Designing an antibody Fv against HisH

A tryptophan on a β-strand was the most distinctive residue of this site, lying among other aromatic and aliphatic side chains, with lysines nearby. The target was the imidazole glycerol phosphate synthase subunit HisH from Chlorobiaceae. All complexes were modeled, so structures and binding outcomes alike are predictions, not measurements.

Target: MVFIADYGAGNLHSVQKAFEYLGVKTVVSADASRLSEYSKVLVPGVGAFGHAIGSFNRSGFSDAIREHIDKGRHVLGICLGMQLFLTESEEMGAHRGLDVVAGKVRLFRDTDEKVPQIGWNSVDYCRDSELFRGIPDKSFFYFVHSYYCDPVHSADVVATTFFGGKNFCSAIEKNGIFAVQFHPEKSSEAGLQVLKNFAKC

Starting Fv: VH: EVQLQESGPGLVKPSQSLSLTCTVTGYSLTSPYASNWLRQLPGNKLEWMGYIFFNGITVYNPSLKRRISITRDTSKNQFFLQLNSVTTEDTATYYCARDPNGGGAIIDYWGQGTSVTVSS VL: DIQMTQTTSSLSASLGDRVTISCRASQDISGFLNWYQQKPDGTVKLLIYYAAYLESGVPSRFSGSGSGTDYSLTISNLDQDDIATYFCQQWDDFPWTFGGGTKLEIK

Backbone model:
């Protein structure tokens, strides 16, 4: 069973539908106190980092997620949820994140490519990963974002994607902390397999 | 200049297959784009039919119940629609179109459209 | 399938006017919405993508807004070239679906 954090940032329906299709039970709740009842937590979201982190903090999810991780339990951040795990973001000014993954969220700059990145792009695996088990290297996933994660520690990065003249971190895996910049719920069979792998780890 | 142009027969009999060609100029089908087919049914009803991605992956609208096939010939810079077992409900204007983001979701260039009537 | 509703099928306005075209989704689509213009000759052009981003080459008098289930296209300083039918399209959940269109006429 997967707890889906409802902190007001949206994108809950598609994620619920994806797990329902997989036969995985979910609970969507804004009550951070219930998080201690679950071993698997998902942080979804779309929109602006500054607004989301404020809502996340006020809901009590920031502290609840840190405690969840400290107990060796699993968390998956999707898109905006991935970005919230980092130390800070430059979106809408400098905003502190959860700092469960050291690094910074940055805007794609100095590129001829249209920003935000919208559409299918390949994901290159840097090392063995629980999330990508059974999914061929260089598989395509669906991206929608203007900002990307820049972790300090290369050991935290499990996958990269090329866009805007750089290989940016598209997936993180660190001691039960999982995060992906793409939308697995929109990424067809490969995306569903990522969600399934998370639910089973 | 990016241009997509539909071609094919304007009249198809019920139960036959509809086959259309899209000829692309101004970019290569080997580029990481999605090549889409759409149609406009009577009453301004736009329907996304499906796409083929540059690597050959196809995605189809479930409403077409596997009657649809989208293929391409990158050497001719063309992609194709085949719609099997057509009925009069398949009478529409058909468009080929490009999504440079590769998801088929955001379509920046459309062909001029070609009218197809399904009638006995 | 996500149903997209444009309740206004036809709209009449004067040159120089400001008009707003509405689109409602049957569920929260998180801004995954585009606006297209179809001219009377049948040619189609992307205007706005991802709810509010202006496509390259589109005049700045076009703008998009909205969130959740409710979205709008605003056209300022109406021009003769704006005679067209306007469609919203969602790309939140498969299959991609379109609204029924809003026909804009200049009186």
């Amino acid at each position: 069973m997967v707890f889906i954090a409802d902190y007001g940032a949206g994108n809950l329906h598609s994620v619920q539908k994806a797990f329902e299709y997989l036969g995985v039970k979910t609970v969507v709740s804004a009550d951070a106190s219930r998080l201690s009842e679950y071993s698997k937590v998902l942080v979804p979201g779309v929109g602006a980092f500054g607004h989301a982190i404020g809502s996340f903090n006020r809901s009590g999810f920031s502290d609840a997620i840190r405690e969840h991780i400290d107990k060796g339990r699993h968390v998956l951040g999707i898109c905006l949820g991935m970005q919230l795990f980092l130390t800070e973001s430059e979106e809408m000014g400098a905003h502190r994140g959860l700092d469960v993954v050291a690094g910074k969220v940055r805007l794609f700059r100095d590129t001829d490519e249209k920003v935000p990145q919208i559409g299918w792009n390949s994901v290159d695996y840097c090392r063995d990963s629980e999330l990508f088990r059974g999914i061929p290297d260089k598989s395509f996933f669906y991206f929608v974002h203007s900002y990307y994660c820049d972790p300090v520690h290369s050991a935290d990065v499990v996958a990269t994607t090329f866009f805007g003249g750089k290989n940016f971190c598209s997936a993180i895996e660190k001691n039960g902390i999982f995060a992906v910049q793409f939308h697995p719920e929109k990424s067809s069979e490969a995306g569903l397999q990522v969600l399934k792998n998370f639910a089973k780890c | 200049e990016v241009q997509l142009q539909e071609s094919g027969p304007g009249l198809v009999k019920p139960s036959q297959s509809l086959s259309l060609t899209c000829t692309v100029t101004g970019y290569s089908l080997t580029s990481p784009y999605a090549s889409n087919w759409l149609r406009q049914l009577p009453g301004n009803k736009l329907e996304w039919m499906g796409y083929i991605f540059f690597n050959g992956i196809t995605v189809y609208n479930p409403s077409l119940k596997r009657r649809i096939s989208i293929t391409r010939d990158t050497s001719k810079n063309q992609f194709f629609l085949q719609l099997n077992s057509v009925t009069t409900e398949d009478t529409a204007t058909y468009y080929c179109a490009r999504d440079p983001n590769g998801g088929g979701a955001i379509i920046d260039y459309w062909g001029q459209g070609t009218s197809v009537t399904v009638s006995s | 399938d996500i149903q997209m509703t444009q309740t206004t099928s036809s709209l009449s306005a004067s040159l120089g006017d400001r008009v707003t075209i509405s689109c409602r989704a049957s569920q929260d689509i998180s801004g995954f919405l585009n606006w297209y213009q179809q001219k009377p000759d049948g040619t189609v052009k992307l205007l706005i993508y991802y709810a509010a981003y202006l496509e390259s080459g589109v005049p700045s008098r076009f703008s998009g807004s909205g969130s959740g289930t409710d979205y709008s296209l605003t056209i300022s300083n109406l021009d003769q070239d704006d005679i067209a039918t306007y469609f919203c399209q969602q790309w939140d959940d498969f299959p991609w679906t379109f609204g029924g269109g809003t026909k804009l006429e200049i009186k």

HC and LC denote the binder's heavy and light chains, each numbered sequentially. At the start, the HC faced target W120, F140 and I118. The LC laid aromatic rings against target V46, P116, I118, Y142 and V144, and paired acidic side chains with target K17, K114 and K186. Each variant was built on the working design, the best so far, and compared with it.

Variant 1. LC Y53I made predicted binding stronger. This CDR-L2 position rested against target P116 both before and after, so a branched aliphatic side chain apparently suited the proline's nonpolar ring. Elsewhere, LC Q27 reached target H13 and the LC F94 backbone gained a hydrogen bond to target K17, which may have contributed. The edit was kept.

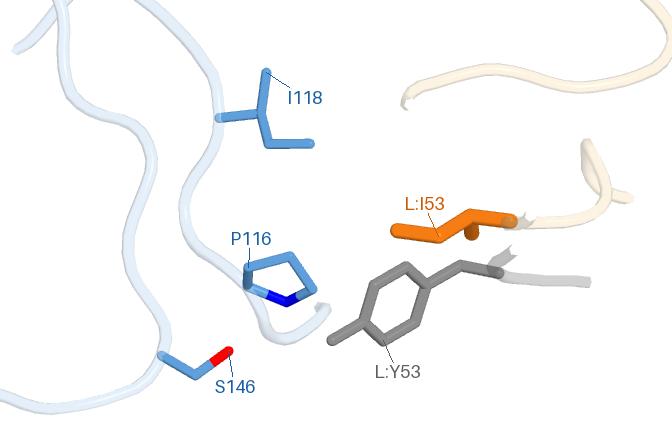
LC Y53I beside target P116 and I118, with the old side chain gray, the new one orange and target residues blue. The close-ups each come from a single predicted structure, whose polar contacts are dashed; a bond that most other predictions lack is treated as absent in the text.

Variant 2. With HC F53M and LC D28G, the modeled complex formed about as readily. In CDR-H2, methionine kept the phenylalanine's contact with target W120 but not that with F140. LC D28, in CDR-L1, had only grazed target G10, so glycine had little to lose. Neither edit was kept.

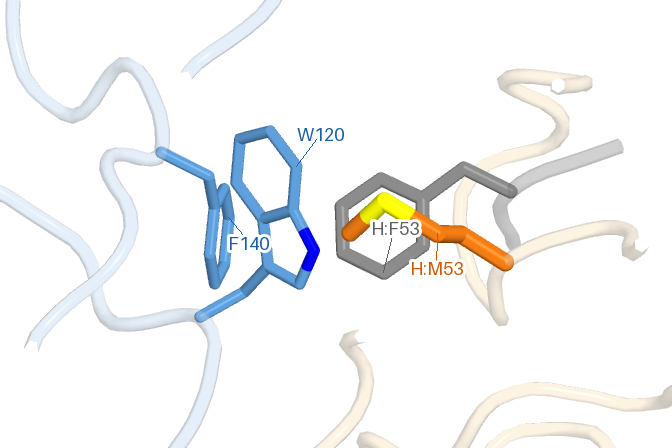
HC F53M beside target W120 and F140.

Variant 3. Relative to the working design, HC F54W with HC I57H made the predicted interaction weaker. In CDR-H2, F54 had leaned on target F140, while I57 had brushed target S188. The variant could not be placed reliably, leaving no contacts to explain the loss. The pair was dropped.

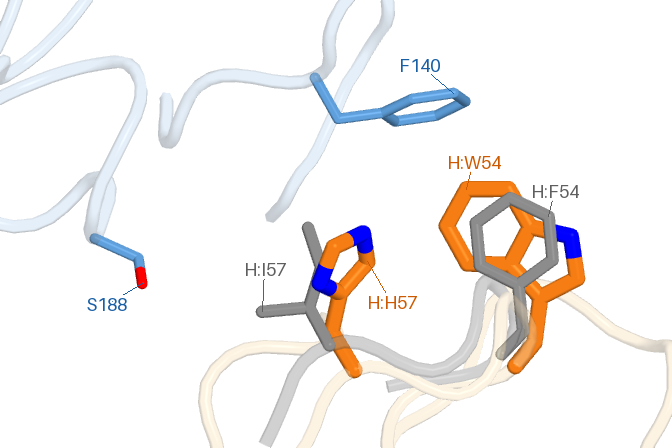
HC F54W and HC I57H near target F140 and S188.

Variant 4. With HC G103D and LC D28M in place, predicted binding was far weaker. HC G103, in CDR-H3, had lightly touched target W120, and LC D28 had skimmed target G10. The new pose was uncertain. A carboxylate beside the indole may have been costly, but the edits were not separated, and both were discarded.

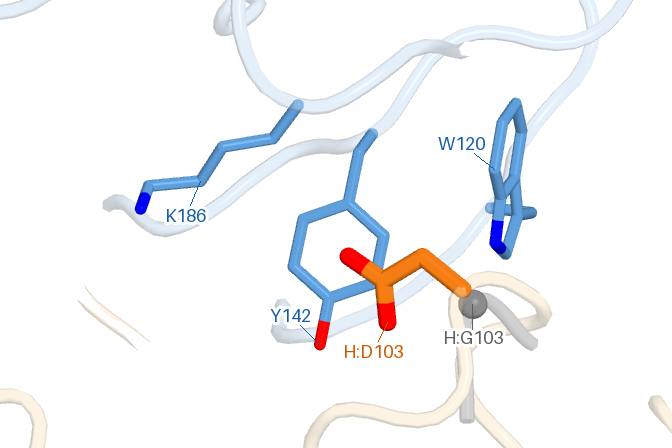
HC G103D, laid onto the earlier design's pose, near target W120, Y142 and K186.

Variant 5. HC G102L with LC Y50M made predicted binding far weaker. The HC G102 backbone had hydrogen-bonded to target W120, and the LC Y50 ring had covered target I118 and V144. No dependable pose emerged. Either a stiffer CDR-H3 backbone or the loss of a broad ring could have been responsible. Neither edit was retained.

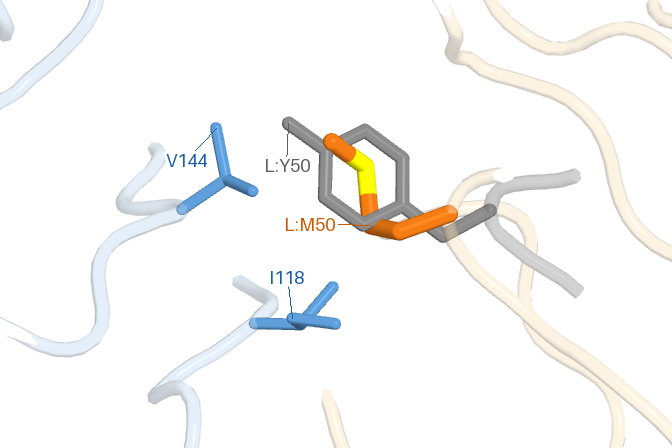
LC Y50M near target I118 and V144.

Variant 6. With HC F54W alone, the complex was predicted to form about as readily. The larger ring met target F140 as the smaller had, while the LC F94 backbone lost its bond to target K17. This suggested that HC I57H, alone or in combination, had caused the loss in variant 3. The working design stood.

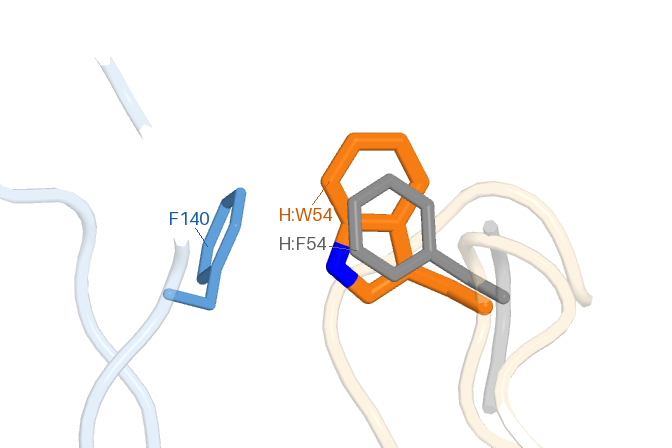
HC F54W beside target F140.

Variant 7. Relative to the working design, LC I53Y with LC F94Y left the predicted interaction essentially unchanged. The restored tyrosine still lay on target P116, while LC Y94, in CDR-L3, traded a backbone hydrogen bond to target K17 for a glancing touch. The contacts did not explain why undoing the earlier gain cost nothing here. Neither edit was kept.

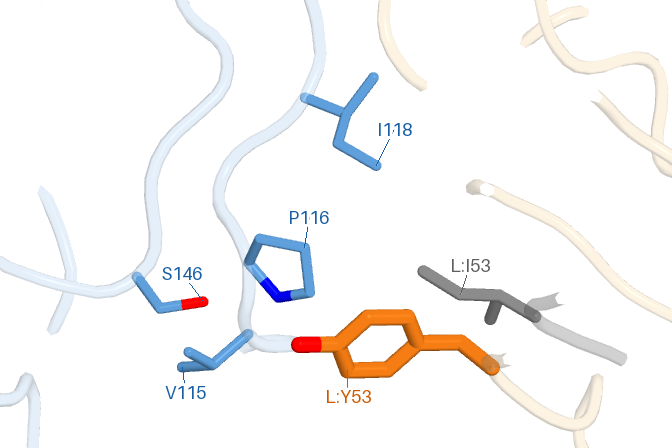
LC I53Y near target V115, P116, I118 and S146.

Variant 8. With HC F54W and LC F94E in place, predicted binding was stronger. HC W54 stayed against target F140, though HC F53 lost touch with it. LC E94 gave up the backbone bond to target K17 and made no lasting contact. Since F54W alone had been neutral, the glutamate or the combination seemed responsible, perhaps through longer-range attraction to that lysine. Both edits were carried forward.

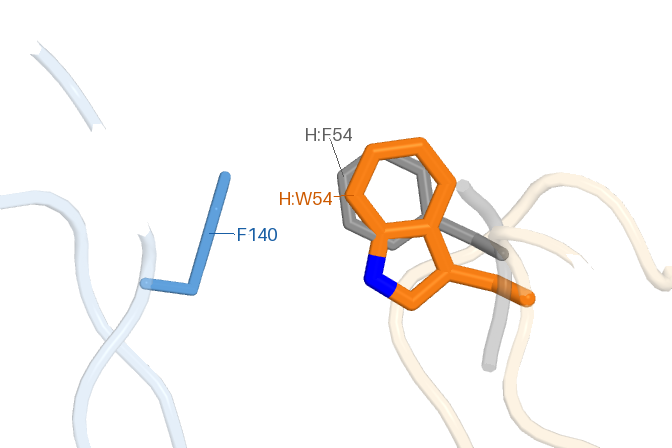
HC F54W against target F140.

Variant 9. HC N101D with HC I106A made predicted binding weaker. Both CDR-H3 residues had touched target I118. Aspartate still did but lost the backbone bond to target W120, and alanine fell out of contact. The HC G102 backbone switched its bond from target W120 to Y142, and LC D92 lost its salt bridge to target K186. A charge against nonpolar I118 was one plausible cost. Both edits were dropped.

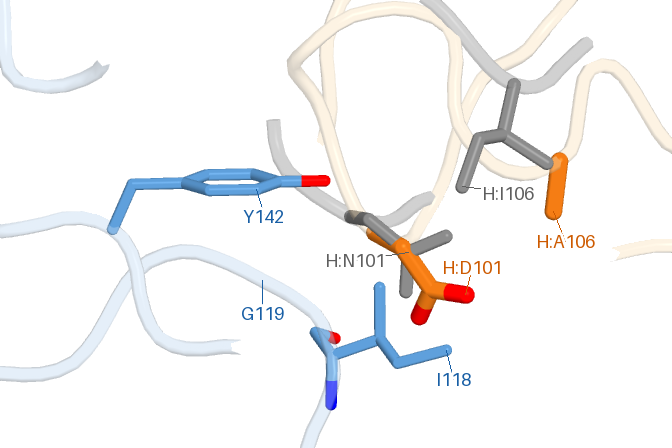
HC N101D and HC I106A near target I118, G119 and Y142.

Variant 10. With HC I106F, the modeled complex formed far less readily. Phenylalanine failed to hold the isoleucine's contact with target I118, and HC G102 lost its bond to target W120. The ring was probably too bulky and displaced the loop. The edit was rejected.

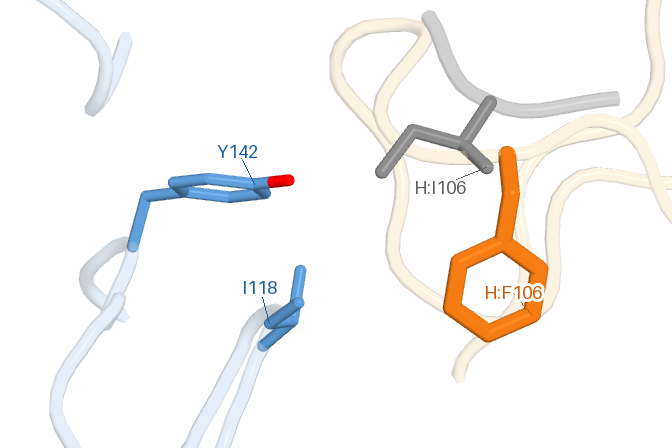
HC I106F near target I118 and Y142.

Variant 11. Relative to the working design, HC G103L with LC D28Q made the predicted interaction about equally strong. Glycine had skimmed target W120 and Y142, whereas leucine pressed against Y142 and K186. LC position 28 remained peripheral, and LC S30 gained contact with target V46. Losses may have offset these gains: HC W54 left target F140, HC N101 lost its backbone bond to target W120, and LC E55 its salt bridge to target K114. Neither edit was kept.

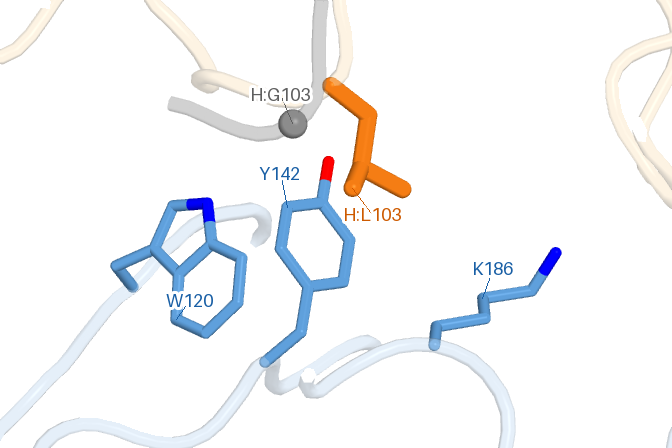
HC G103L near target W120, Y142 and K186.

Variant 12. With HC P32I and HC F53M in place, predicted binding was stronger. In CDR-H1, proline had made no steady contact, whereas isoleucine reached target F140. Methionine took over the contact with target W120. Added nonpolar contact at F140 was the likeliest explanation, although P32I was never tested alone. Both edits joined the working design.

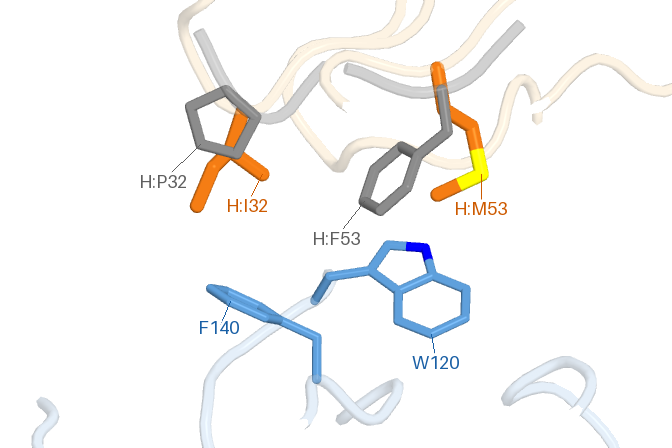
HC F53M and HC P32I beside target W120 and F140.

Variant 13. LC Y49K made predicted binding weaker. This framework tyrosine had lain against target I118, which lysine scarcely reached. LC W91 gained a backbone bond to target K186, but LC E55 lost its salt bridge to target K114. Lysine probably covered I118 poorly and may have repelled K114. Tyrosine stayed.

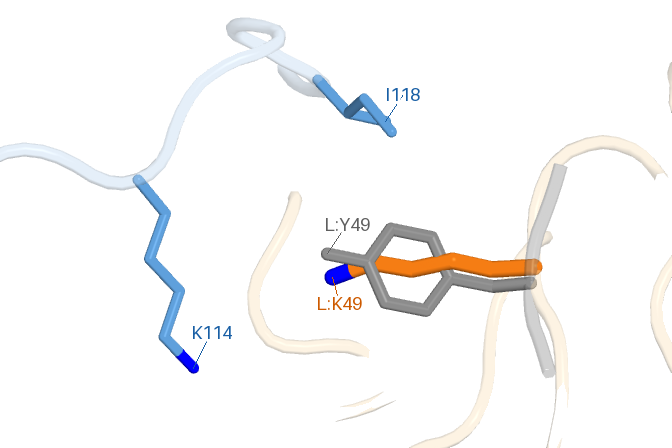
LC Y49K near target K114 and I118.

Variant 14. With HC I106G, the complex was predicted to form more readily. Glycine abandoned the contact with target I118, but LC Y50 reached target P116 and the LC W91 backbone bonded to target K186. HC G102 again switched from target W120 to Y142, and the salt bridges to target K114 and K186 disappeared. Extra room or flexibility may have let the interface settle. The loss with alanine in variant 9 could then have reflected its methyl group or the accompanying N101D. The edit was kept.

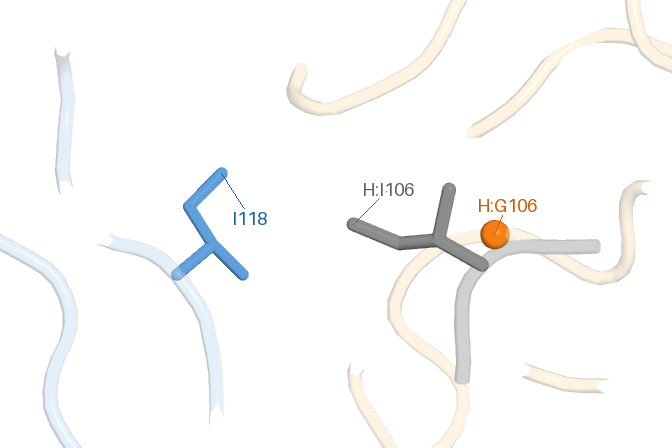
HC I106G near target I118.

Variant 15. Relative to the working design, HC M53I with LC W91L made the predicted interaction far weaker. HC M53 had rested on target W120. LC W91, in CDR-L3, had spanned target Y142 and V144 while its backbone bonded to K186. The variant had no trustworthy pose. Leucine may have been too small to replace the indole, though the branched isoleucine could also have fitted badly. Both edits were discarded.

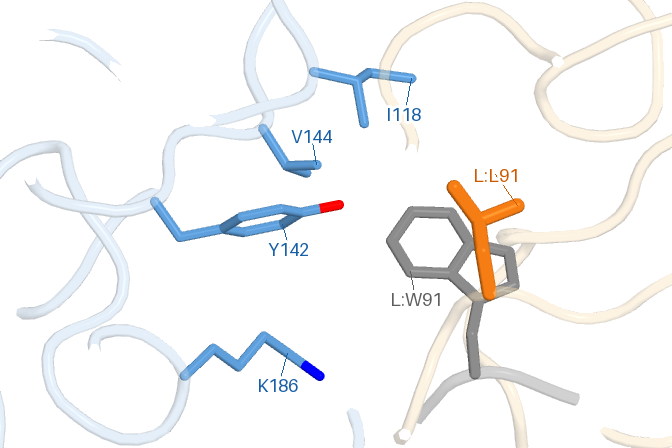
LC W91L near target I118, Y142, V144 and K186.

The best design was variant 14, carrying HC P32I, F53M, F54W and I106G with LC Y53I and F94E. It was predicted to bind far better than the start, with a confidently modeled interface.

Final Fv: VH: EVQLQESGPGLVKPSQSLSLTCTVTGYSLTSIYASNWLRQLPGNKLEWMGYIMWNGITVYNPSLKRRISITRDTSKNQFFLQLNSVTTEDTATYYCARDPNGGGAGIDYWGQGTSVTVSS VL: DIQMTQTTSSLSASLGDRVTISCRASQDISGFLNWYQQKPDGTVKLLIYYAAILESGVPSRFSGSGSGTDYSLTISNLDQDDIATYFCQQWDDEPWTFGGGTKLEIK

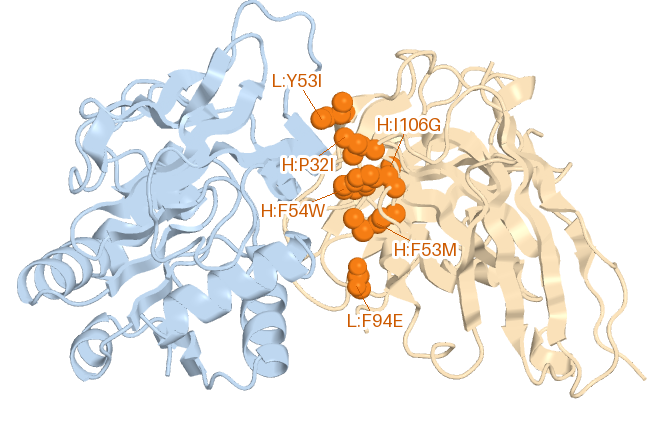
The final complex, with the target pale blue, the binder pale orange and side chains that differ from the start as orange spheres.

Overall, the predictions favored broad nonpolar cover. Aromatic LC F32, Y49, Y50 and W91 carried the interface over target V46, I118, Y142 and V144, with aliphatic LC I53 on P116. Target W120 and F140 were well served by hydrophobic HC I32, M53 and W54. In CDR-H3, the models favored neutral N101 against target I118 and glycine at 102 and 106. Acidic LC D93 and E94 suited the region around target K17, whereas the salt bridges to K114 and K186 appeared dispensable.

The clearest things to avoid were a bulky ring at HC 106 and lysine at LC 49. On the weaker evidence of paired edits, the predictions also disfavored aspartate at HC 101 or 103, histidine at HC 57, and giving up the rings at LC 50 and 91.